# Mutating a nanobody against the putative integrase/recombinase y4qK

The target was the putative integrase/recombinase y4qK from Alphaproteobacteria, possibly just one domain of it.

Target sequence: MPTPIPSTPISPLRQRMIEDMNMRRFSQDTQRDYIRDVGRFATFLGRSPDTATAEDIRQFQVDQQESGVPVPTMNSIVSALRFLFTHTLDRPDLARRLVHIPFRQALHLEAF

Starting nanobody, numbered sequentially along the chain: EVQLVESGGGLVQAGGSLRLSCVASGITIDDEPLAWYRQPPGNERDWVATIDDDRTKYADSVKGRFTVSRDNAKNTLYLQMNSLEPEDTATYYCWDGWNKIWGQGTLVTVSS

In silico complex, binder last:
Amino acid sequence: MPTPIPSTPISPLRQRMIEDMNMRRFSQDTQRDYIRDVGRFATFLGRSPDTATAEDIRQFQVDQQESGVPVPTMNSIVSALRFLFTHTLDRPDLARRLVHIPFRQALHLEAF
Amino acid sequence: EVQLVESGGGLVQAGGSLRLSCVASGITIDDEPLAWYRQPPGNERDWVATIDDDRTKYADSVKGRFTVSRDNAKNTLYLQMNSLEPEDTATYYCWDGWNKIWGQGTLVTVSS
């Protein structure tokens, strides 16, 4: 019996998020950015975002900060994930676990 | 349909180099966060490296020795592995978290 190469259609979750963004008339550029940002989280997890736990979210944001991800990028990813959890997954409890980094904290960098 | 196909694995002496390839279809890799994972014999899959946009990240165990890159014209993700050690022996997988798809894997064996 041949061993087929794994293939799938795009994730139903990804399609649902696109539909949710379309209903809210997000621009194509915003949709592309949000899709990429959720992809960053899914790629970090090694699992689908719908399996995420509060601890996974905590570890993801710790990893971003320890890796030196710029604050504007971290906050963009927060926006995309809050959208996913709130509107597509109906998990506002997880959306509340996402930490937004205050702008003034970024201004305290010694490398000014 | 989305497919990821790894290749380039083989037997190599410690201190040697290999370049792995992951050819994607059904997605455009320049827009998709992708990762390399590896599964040592008898162990769970471990994260190795991630690429999204022009940012790359590496596990501490491979930092400085492995480089992830992509060729958008060939829709291919690469993992350049230098200074290989026996502990790098594993099946290496390409991962797309958004679509929940793994490639079939390519075996790398590093002999002492």

All structures and binding outcomes here were computed, and none was measured.

## D to I at position 54 and K to R at position 100

Predicted binding improved greatly when D to I at position 54 in CDR2 was combined with K to R at position 100 in CDR3. The starting nanobody had no reliable placement on the target, whereas this mutant settled with I54 against target R40 and T73, and R100 against target S48. Isoleucine may have offered a better surface than aspartate for the nonpolar parts of its neighbors, but the effects of the two mutations could not be separated. This mutant became the parent.

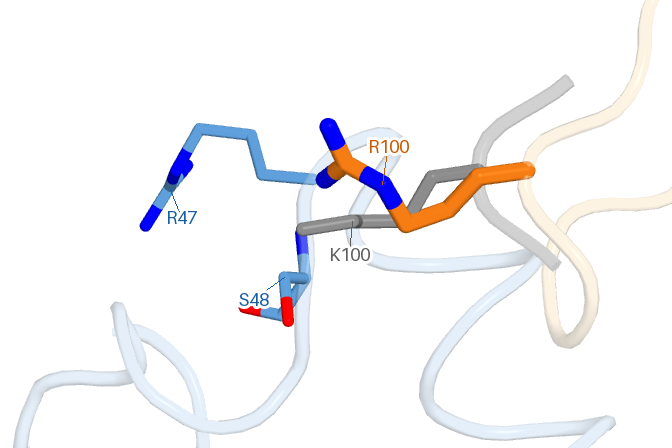
K to R at binder position 100 near target R47 and S48, with the old side chain in gray, the new one in orange and target residues in blue. Throughout, dashed lines are the polar contacts of just the one model drawn; the text goes by what most predictions agree on, which may be fewer bonds.

## I to E at position 54 and G to Q at position 97

With I to E at position 54 and G to Q at position 97 in CDR3, predicted binding was sharply reduced. The parent's I54 had rested on target R40 and T73, while its G97 only grazed target A42 and T43. The mutant could not be placed with confidence. Putting an acid back at 54 may have hurt, as may adding a side chain where glycine lay near a target helix. The parent was kept.

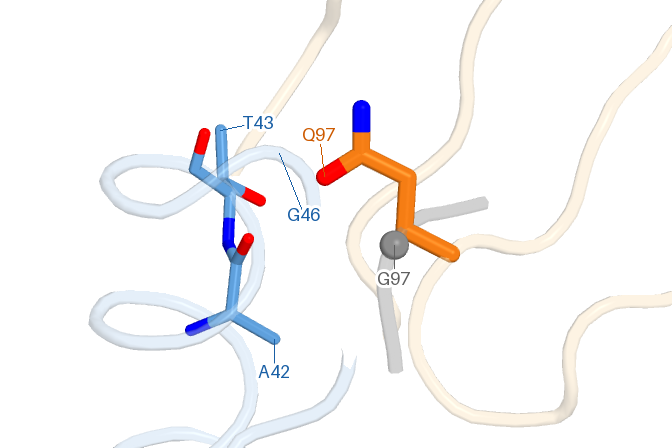
G to Q at binder position 97, beside target A42, T43 and G46.

## D to W at position 53 and W to T at position 98

The pairing of D to W at position 53 in CDR2 and W to T at position 98 in CDR3 greatly reduced predicted binding. Binder D53 had formed salt bridges with target R36 and R40. Binder W98 had nestled among target L13, R14, M17, I35, V38, G39, A42 and P49, with hydrogen bonds from its backbone to S11 and from its side chain to the I35 backbone.

No dependable pose remained, and both mutations were dropped. Tryptophan cannot supply an acid's charge, and threonine is too small to fill a tryptophan's pocket, so either could have been responsible.

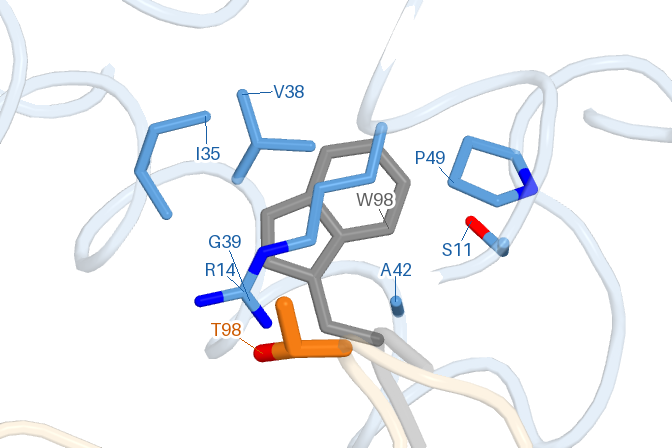
W to T at binder position 98, with the mutant laid onto the parent's pose among target S11, R14, I35, V38, G39, A42 and P49.

## I to F at position 101

Changing I to F at position 101 in CDR3 left predicted binding essentially unchanged. The isoleucine had leaned on target T8, while phenylalanine found no lasting partner. Elsewhere, binder P33 met target R36, and binder Y37 hydrogen bonded to the backbone of target T43 and G46. Binder D31 lost target R32 and R36, and binder W98 lost target P49. These shifts may have canceled out, and the parent kept I101.

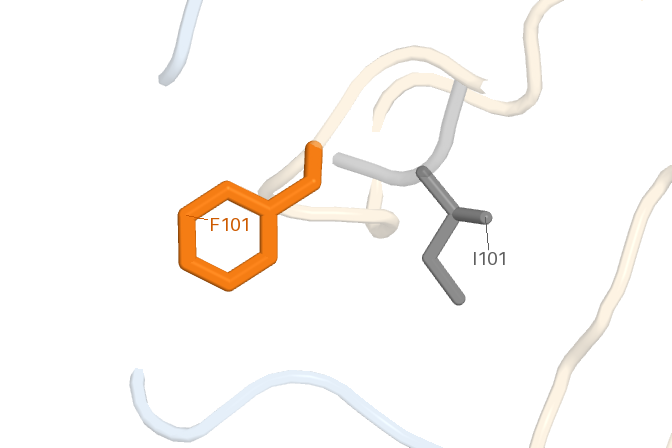
I to F at binder position 101, with the parent laid onto the mutant's pose and no target residue near enough to draw.

## D to K at position 52

Predicted binding was severely reduced by D to K at position 52 in CDR2. The aspartate had lain against target R40 and formed a salt bridge with it, and the lysine mutant had no trustworthy pose. Reversing the charge probably turned attraction into repulsion beside that arginine. D52 stayed.

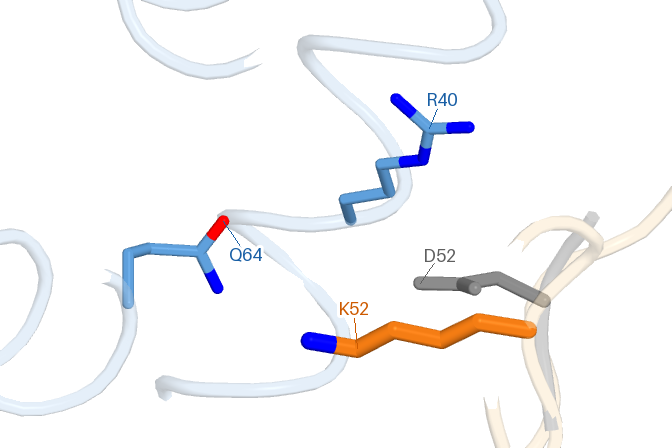
D to K at binder position 52, near target R40 and Q64.

## I to G at position 54 and W to F at position 98

The mutant carrying I to G at position 54 and W to F at position 98 showed greatly reduced predicted binding. It could not be modelled convincingly on the target. Glycine removed the side chain that had touched target R40 and T73. Phenylalanine kept an aromatic ring at 98, but it is smaller than tryptophan and lacks the ring NH needed to bond to the target I35 backbone. Either loss might have mattered, and neither mutation was kept.

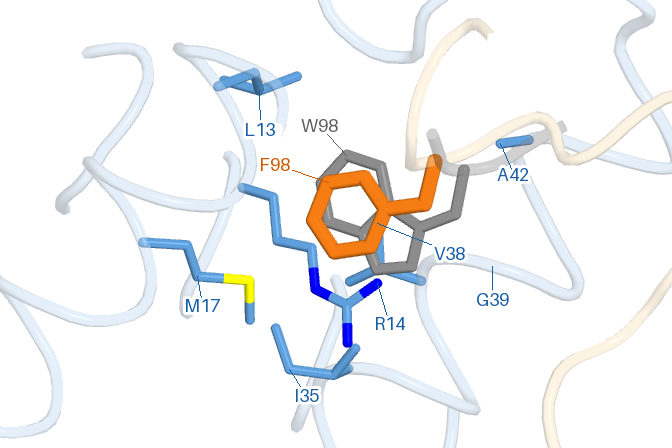
W to F at binder position 98, surrounded by target L13, R14, M17, I35, V38, G39 and A42.

## I to E at position 54 and D to Q at position 96

Together, I to E at position 54 and D to Q at position 96 in CDR3 reduced predicted binding. Binder E54 made no stable contact where isoleucine had met target R40 and T73, while Q96 brushed target R14 just as aspartate had. Binder D31 lost target R32 and R36, and binder D53 lost its salt bridge to R36. New contacts from binder P33 to target T43, and from binder Y37 to the backbone of T43 and G46, apparently did not compensate.

The local changes pointed more toward position 54, though it was not tested alone. The parent stood.

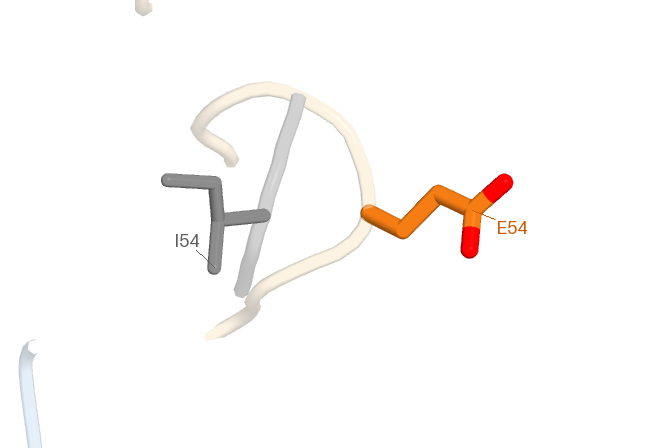
I to E at binder position 54, with the parent laid onto the mutant's pose and no target residue within drawing range.

## N to H at position 99

A large reduction in predicted binding followed N to H at position 99 in CDR3. Asparagine had fitted against target I10 and R14, but with histidine the nanobody's placement became uncertain. The bulkier ring may have been a poor fit in this spot right beside binder W98. The mutation was discarded.

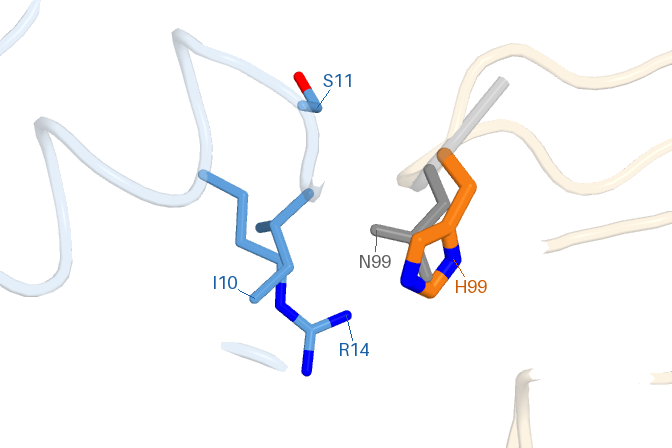
N to H at binder position 99, next to target I10, S11 and R14.

## P to G at position 33 and I to Y at position 101

Predicted binding was reduced with P to G at position 33 in CDR1 and I to Y at position 101. Proline had sat against target G39 and R40, whereas glycine made only a backbone hydrogen bond to target T43. Binder Y101 did not hold the contact with target T8. Binder Y37 reached target G46, but binder D31, W98 and N99 lost target R36, P49 and I10, respectively.

Since another aromatic residue had been tolerated at 101, the loss of proline's shape and rigidity was the likelier cause, though unproven. The parent was retained.

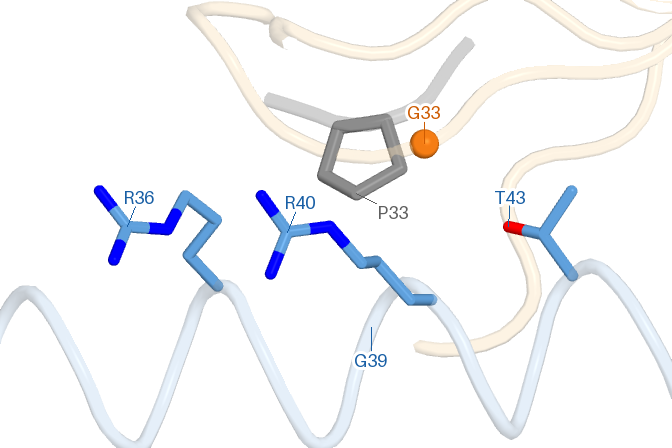
P to G at binder position 33, facing target R36, G39, R40 and T43.

## E to L at position 32 and N to D at position 99

Combining E to L at position 32 in CDR1 with N to D at position 99 left predicted binding about unchanged. Binder E32 had formed a salt bridge with target R14, while leucine lay against target R36 instead. Binder D99 only skimmed target P12, giving up asparagine's contacts with I10 and R14.

Binder P33, A35 and Y37 gained contacts with target R36, T43 and G46, respectively, while binder W98 lost its hydrogen bond to target S11 and its contacts with G39 and P49. The interface seemed to have shifted without net benefit, so the pair was not adopted.

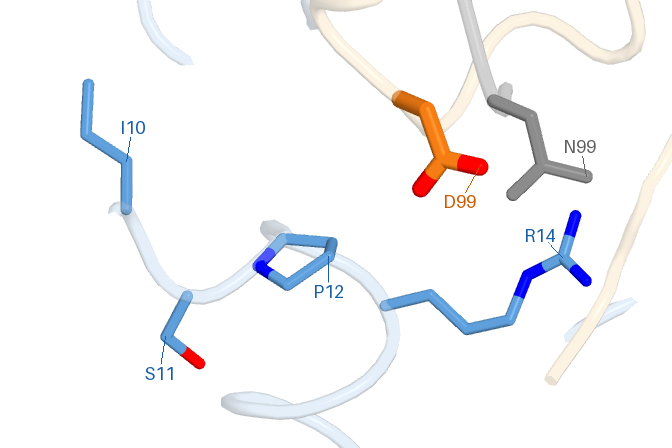
N to D at binder position 99, shown with target I10, S11, P12 and R14.

## R to L at position 55 and D to L at position 96

Introducing R to L at position 55 in CDR2 and D to L at position 96 reduced predicted binding. Binder R55 had made a salt bridge to target D63 and a hydrogen bond to S67, while lying along S67 and V69. Leucine kept only faint contact with those last two, and binder L96 lost the marginal contact with target R14.

Binder P33 and N99 gained hydrogen bonds to target T43 and R14, but binder D31 lost target R32 and R36, and binder W98 lost its bond to target S11. Removing arginine's polar interactions was a plausible cause, although position 96 may have contributed. Both mutations were left behind.

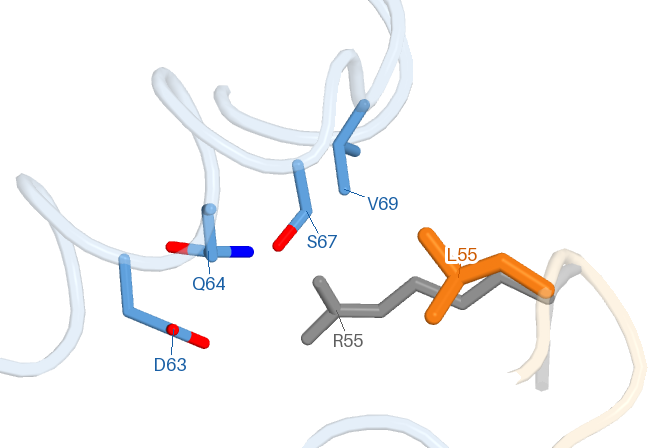
R to L at binder position 55, alongside target D63, Q64, S67 and V69.

## R to Q at position 100

On its own, R to Q at position 100 improved predicted binding. Both side chains rested against target S48, so the contacts did not explain the gain. One possibility is that a neutral residue sat more comfortably than a positive one near target R47. This mutant became the parent.

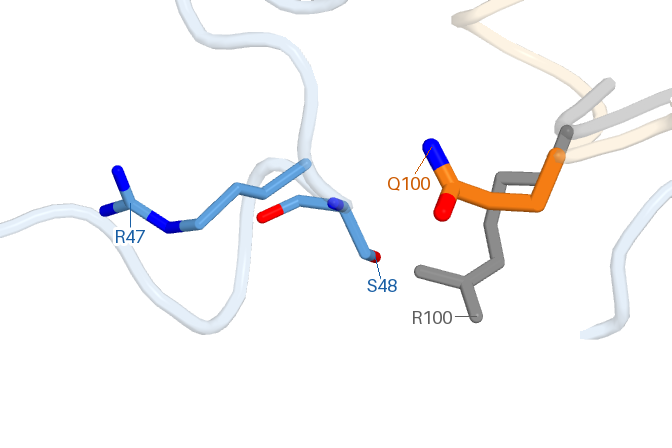
R to Q at binder position 100, close to target R47 and S48.

## P to Q at position 33 and W to F at position 95

Predicted binding was strongly reduced by P to Q at position 33 together with W to F at position 95 in CDR3. Binder Q33 kept proline's contacts with target G39 and R40 and added hydrogen bonds to the R40 backbone and to T43. Binder F95 still touched target G46 but no longer reached T43. Binder G97 gained a backbone hydrogen bond to T43, while binder D31, T50 and D52 lost close contact with target R36, T43 and R40, respectively.

The extra hydrogen bonds evidently did not outweigh the other changes, perhaps because a rigid proline or a large tryptophan helped shape this surface. The parent remained as it was.

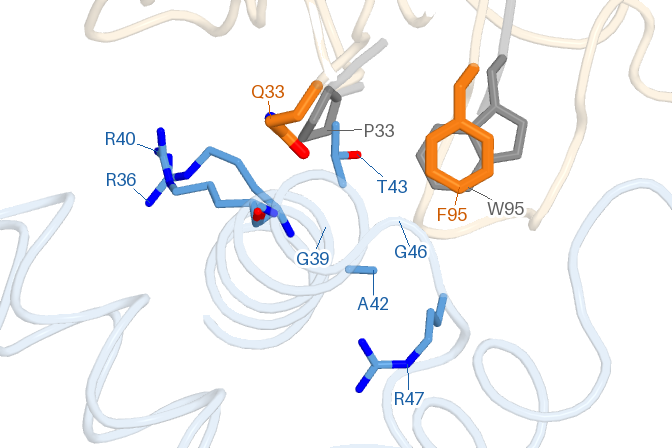
P to Q at binder position 33 and W to F at position 95, with target R36, G39, R40, A42, T43, G46 and R47.

## N to D at position 99

Made alone in the Q100 parent, N to D at position 99 improved predicted binding. Aspartate preserved this parent's contact with target I10 and hydrogen bond to the S11 backbone, and added a salt bridge to target R14. Binder D31 also moved its packing from target R36 to R32, and binder I54 met target V69.

The likely benefit was a complementary charge with almost no change in size. The earlier mutant with D99 had also carried L32 and R100, either of which could have masked that benefit. D99 was carried into the new parent.

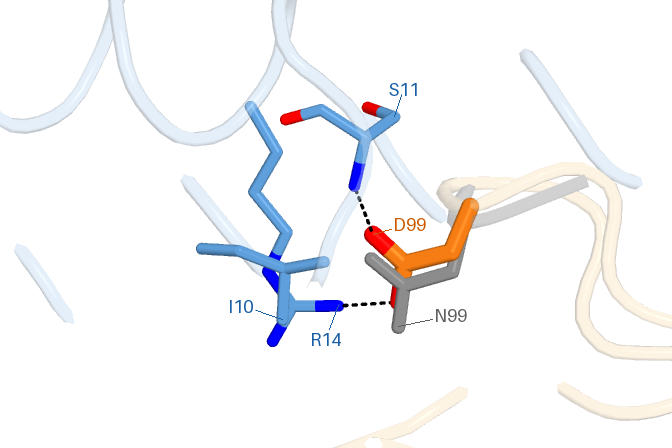
N to D at binder position 99, beside target I10, S11 and R14.

## K to T at position 57

Predicted binding was effectively unchanged after K to T at position 57 in CDR2. Lysine's salt bridge to target D63 disappeared, and threonine made no persistent contact. That bridge seemed dispensable, possibly because binder R55 also paired with D63. The parent kept K57.

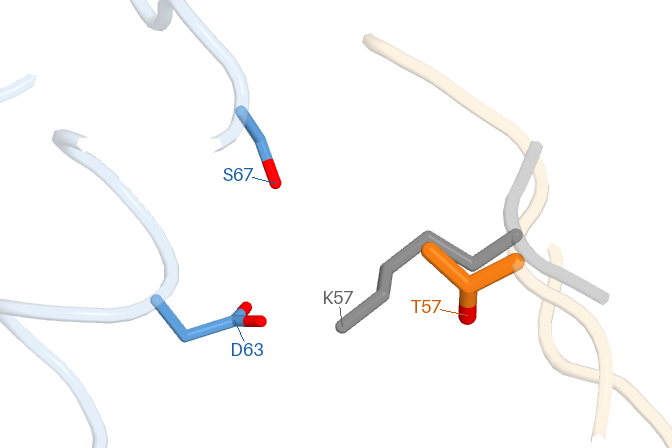
K to T at binder position 57, near target D63 and S67.

## G to E at position 97

The single mutation G to E at position 97 greatly reduced predicted binding. Glycine had made only light contact with target A42 and T43, yet the glutamate mutant had no credible pose. Along with the earlier mutant containing Q97, this suggested that there was little room for a long side chain, or that the loop needed glycine's backbone freedom. G97 was retained.

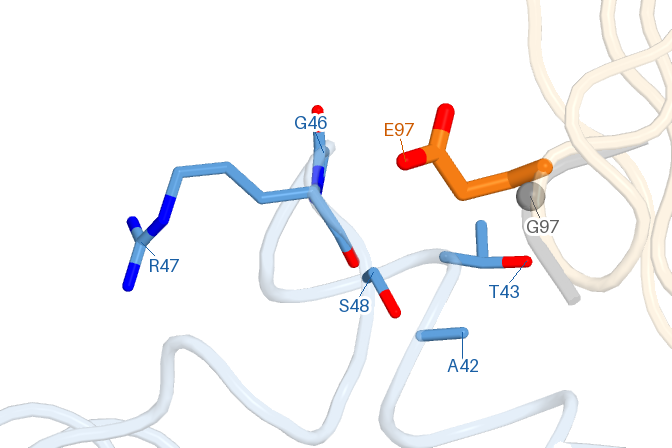
G to E at binder position 97, shown with target A42, T43, G46, R47 and S48.

## D to E at position 30 and T to Y at position 50

With D to E at position 30 in CDR1 and T to Y at position 50 in CDR2, predicted binding improved. Binder E30 only grazed target R32, as aspartate had, and binder Y50 sat against target T43, as threonine had. Binder D52 and I54 lost their packing against target R40, although the D52 salt bridge survived. Tyrosine may have covered the helix surface more fully, but the contacts offered no clear explanation, and neither mutation was isolated. Both were kept.

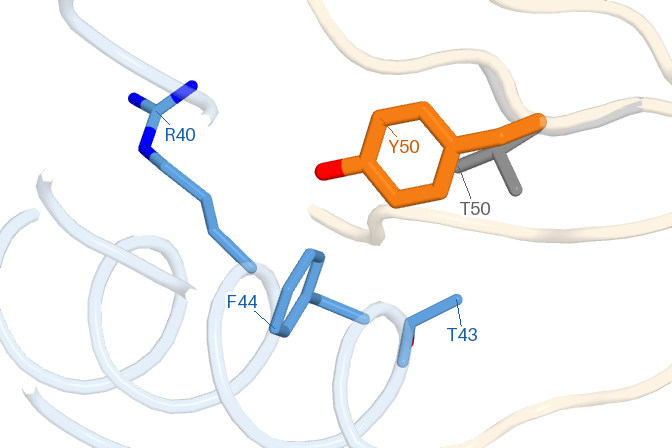
T to Y at binder position 50, next to target R40, T43 and F44.

## The resulting nanobody and what the target favored

The best design carried E30, Y50, I54, D99 and Q100. It had a confidently modelled interface and greatly improved predicted binding over the start.

Final sequence: EVQLVESGGGLVQAGGSLRLSCVASGITIEDEPLAWYRQPPGNERDWVAYIDDIRTKYADSVKGRFTVSRDNAKNTLYLQMNSLEPEDTATYYCWDGWDQIWGQGTLVTVSS

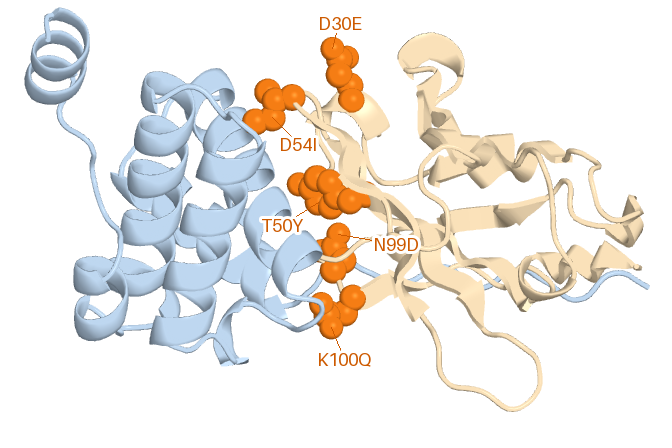
The whole final complex, with the target in pale blue, the binder in pale orange and side chains that differ from the start as orange spheres.

The predictions favored a CDR3 with W98 in the largely nonpolar pocket around target L13, M17, I35 and V38, though W98 was only ever replaced alongside another mutation. Single mutations supported glycine at binder position 97, a compact acid at 99 facing target R14, and neutral glutamine over arginine at 100 beside target R47 and S48.

Acidic binder residues met the target's arginines, with D31 on R32, E32 on R14, D52 on R40, and D53 on R36 and R40. The charges were reversed at target D63, where binder R55 appeared more important than K57. Binder P33 and Y50 covered the helix around target G39 to T43, and nonpolar I54 met target V69. The nanobody's N-terminal framework and I101 lay along the target's I5 to P9 stretch, although that contact at 101 seemed optional.

The predictions argued most directly against a positive charge at binder position 52, a long side chain at 97 and histidine at 99. Paired mutations also cautioned against shrinking W95 or W98, replacing P33, D53 or R55, and putting an acid or glycine at 54.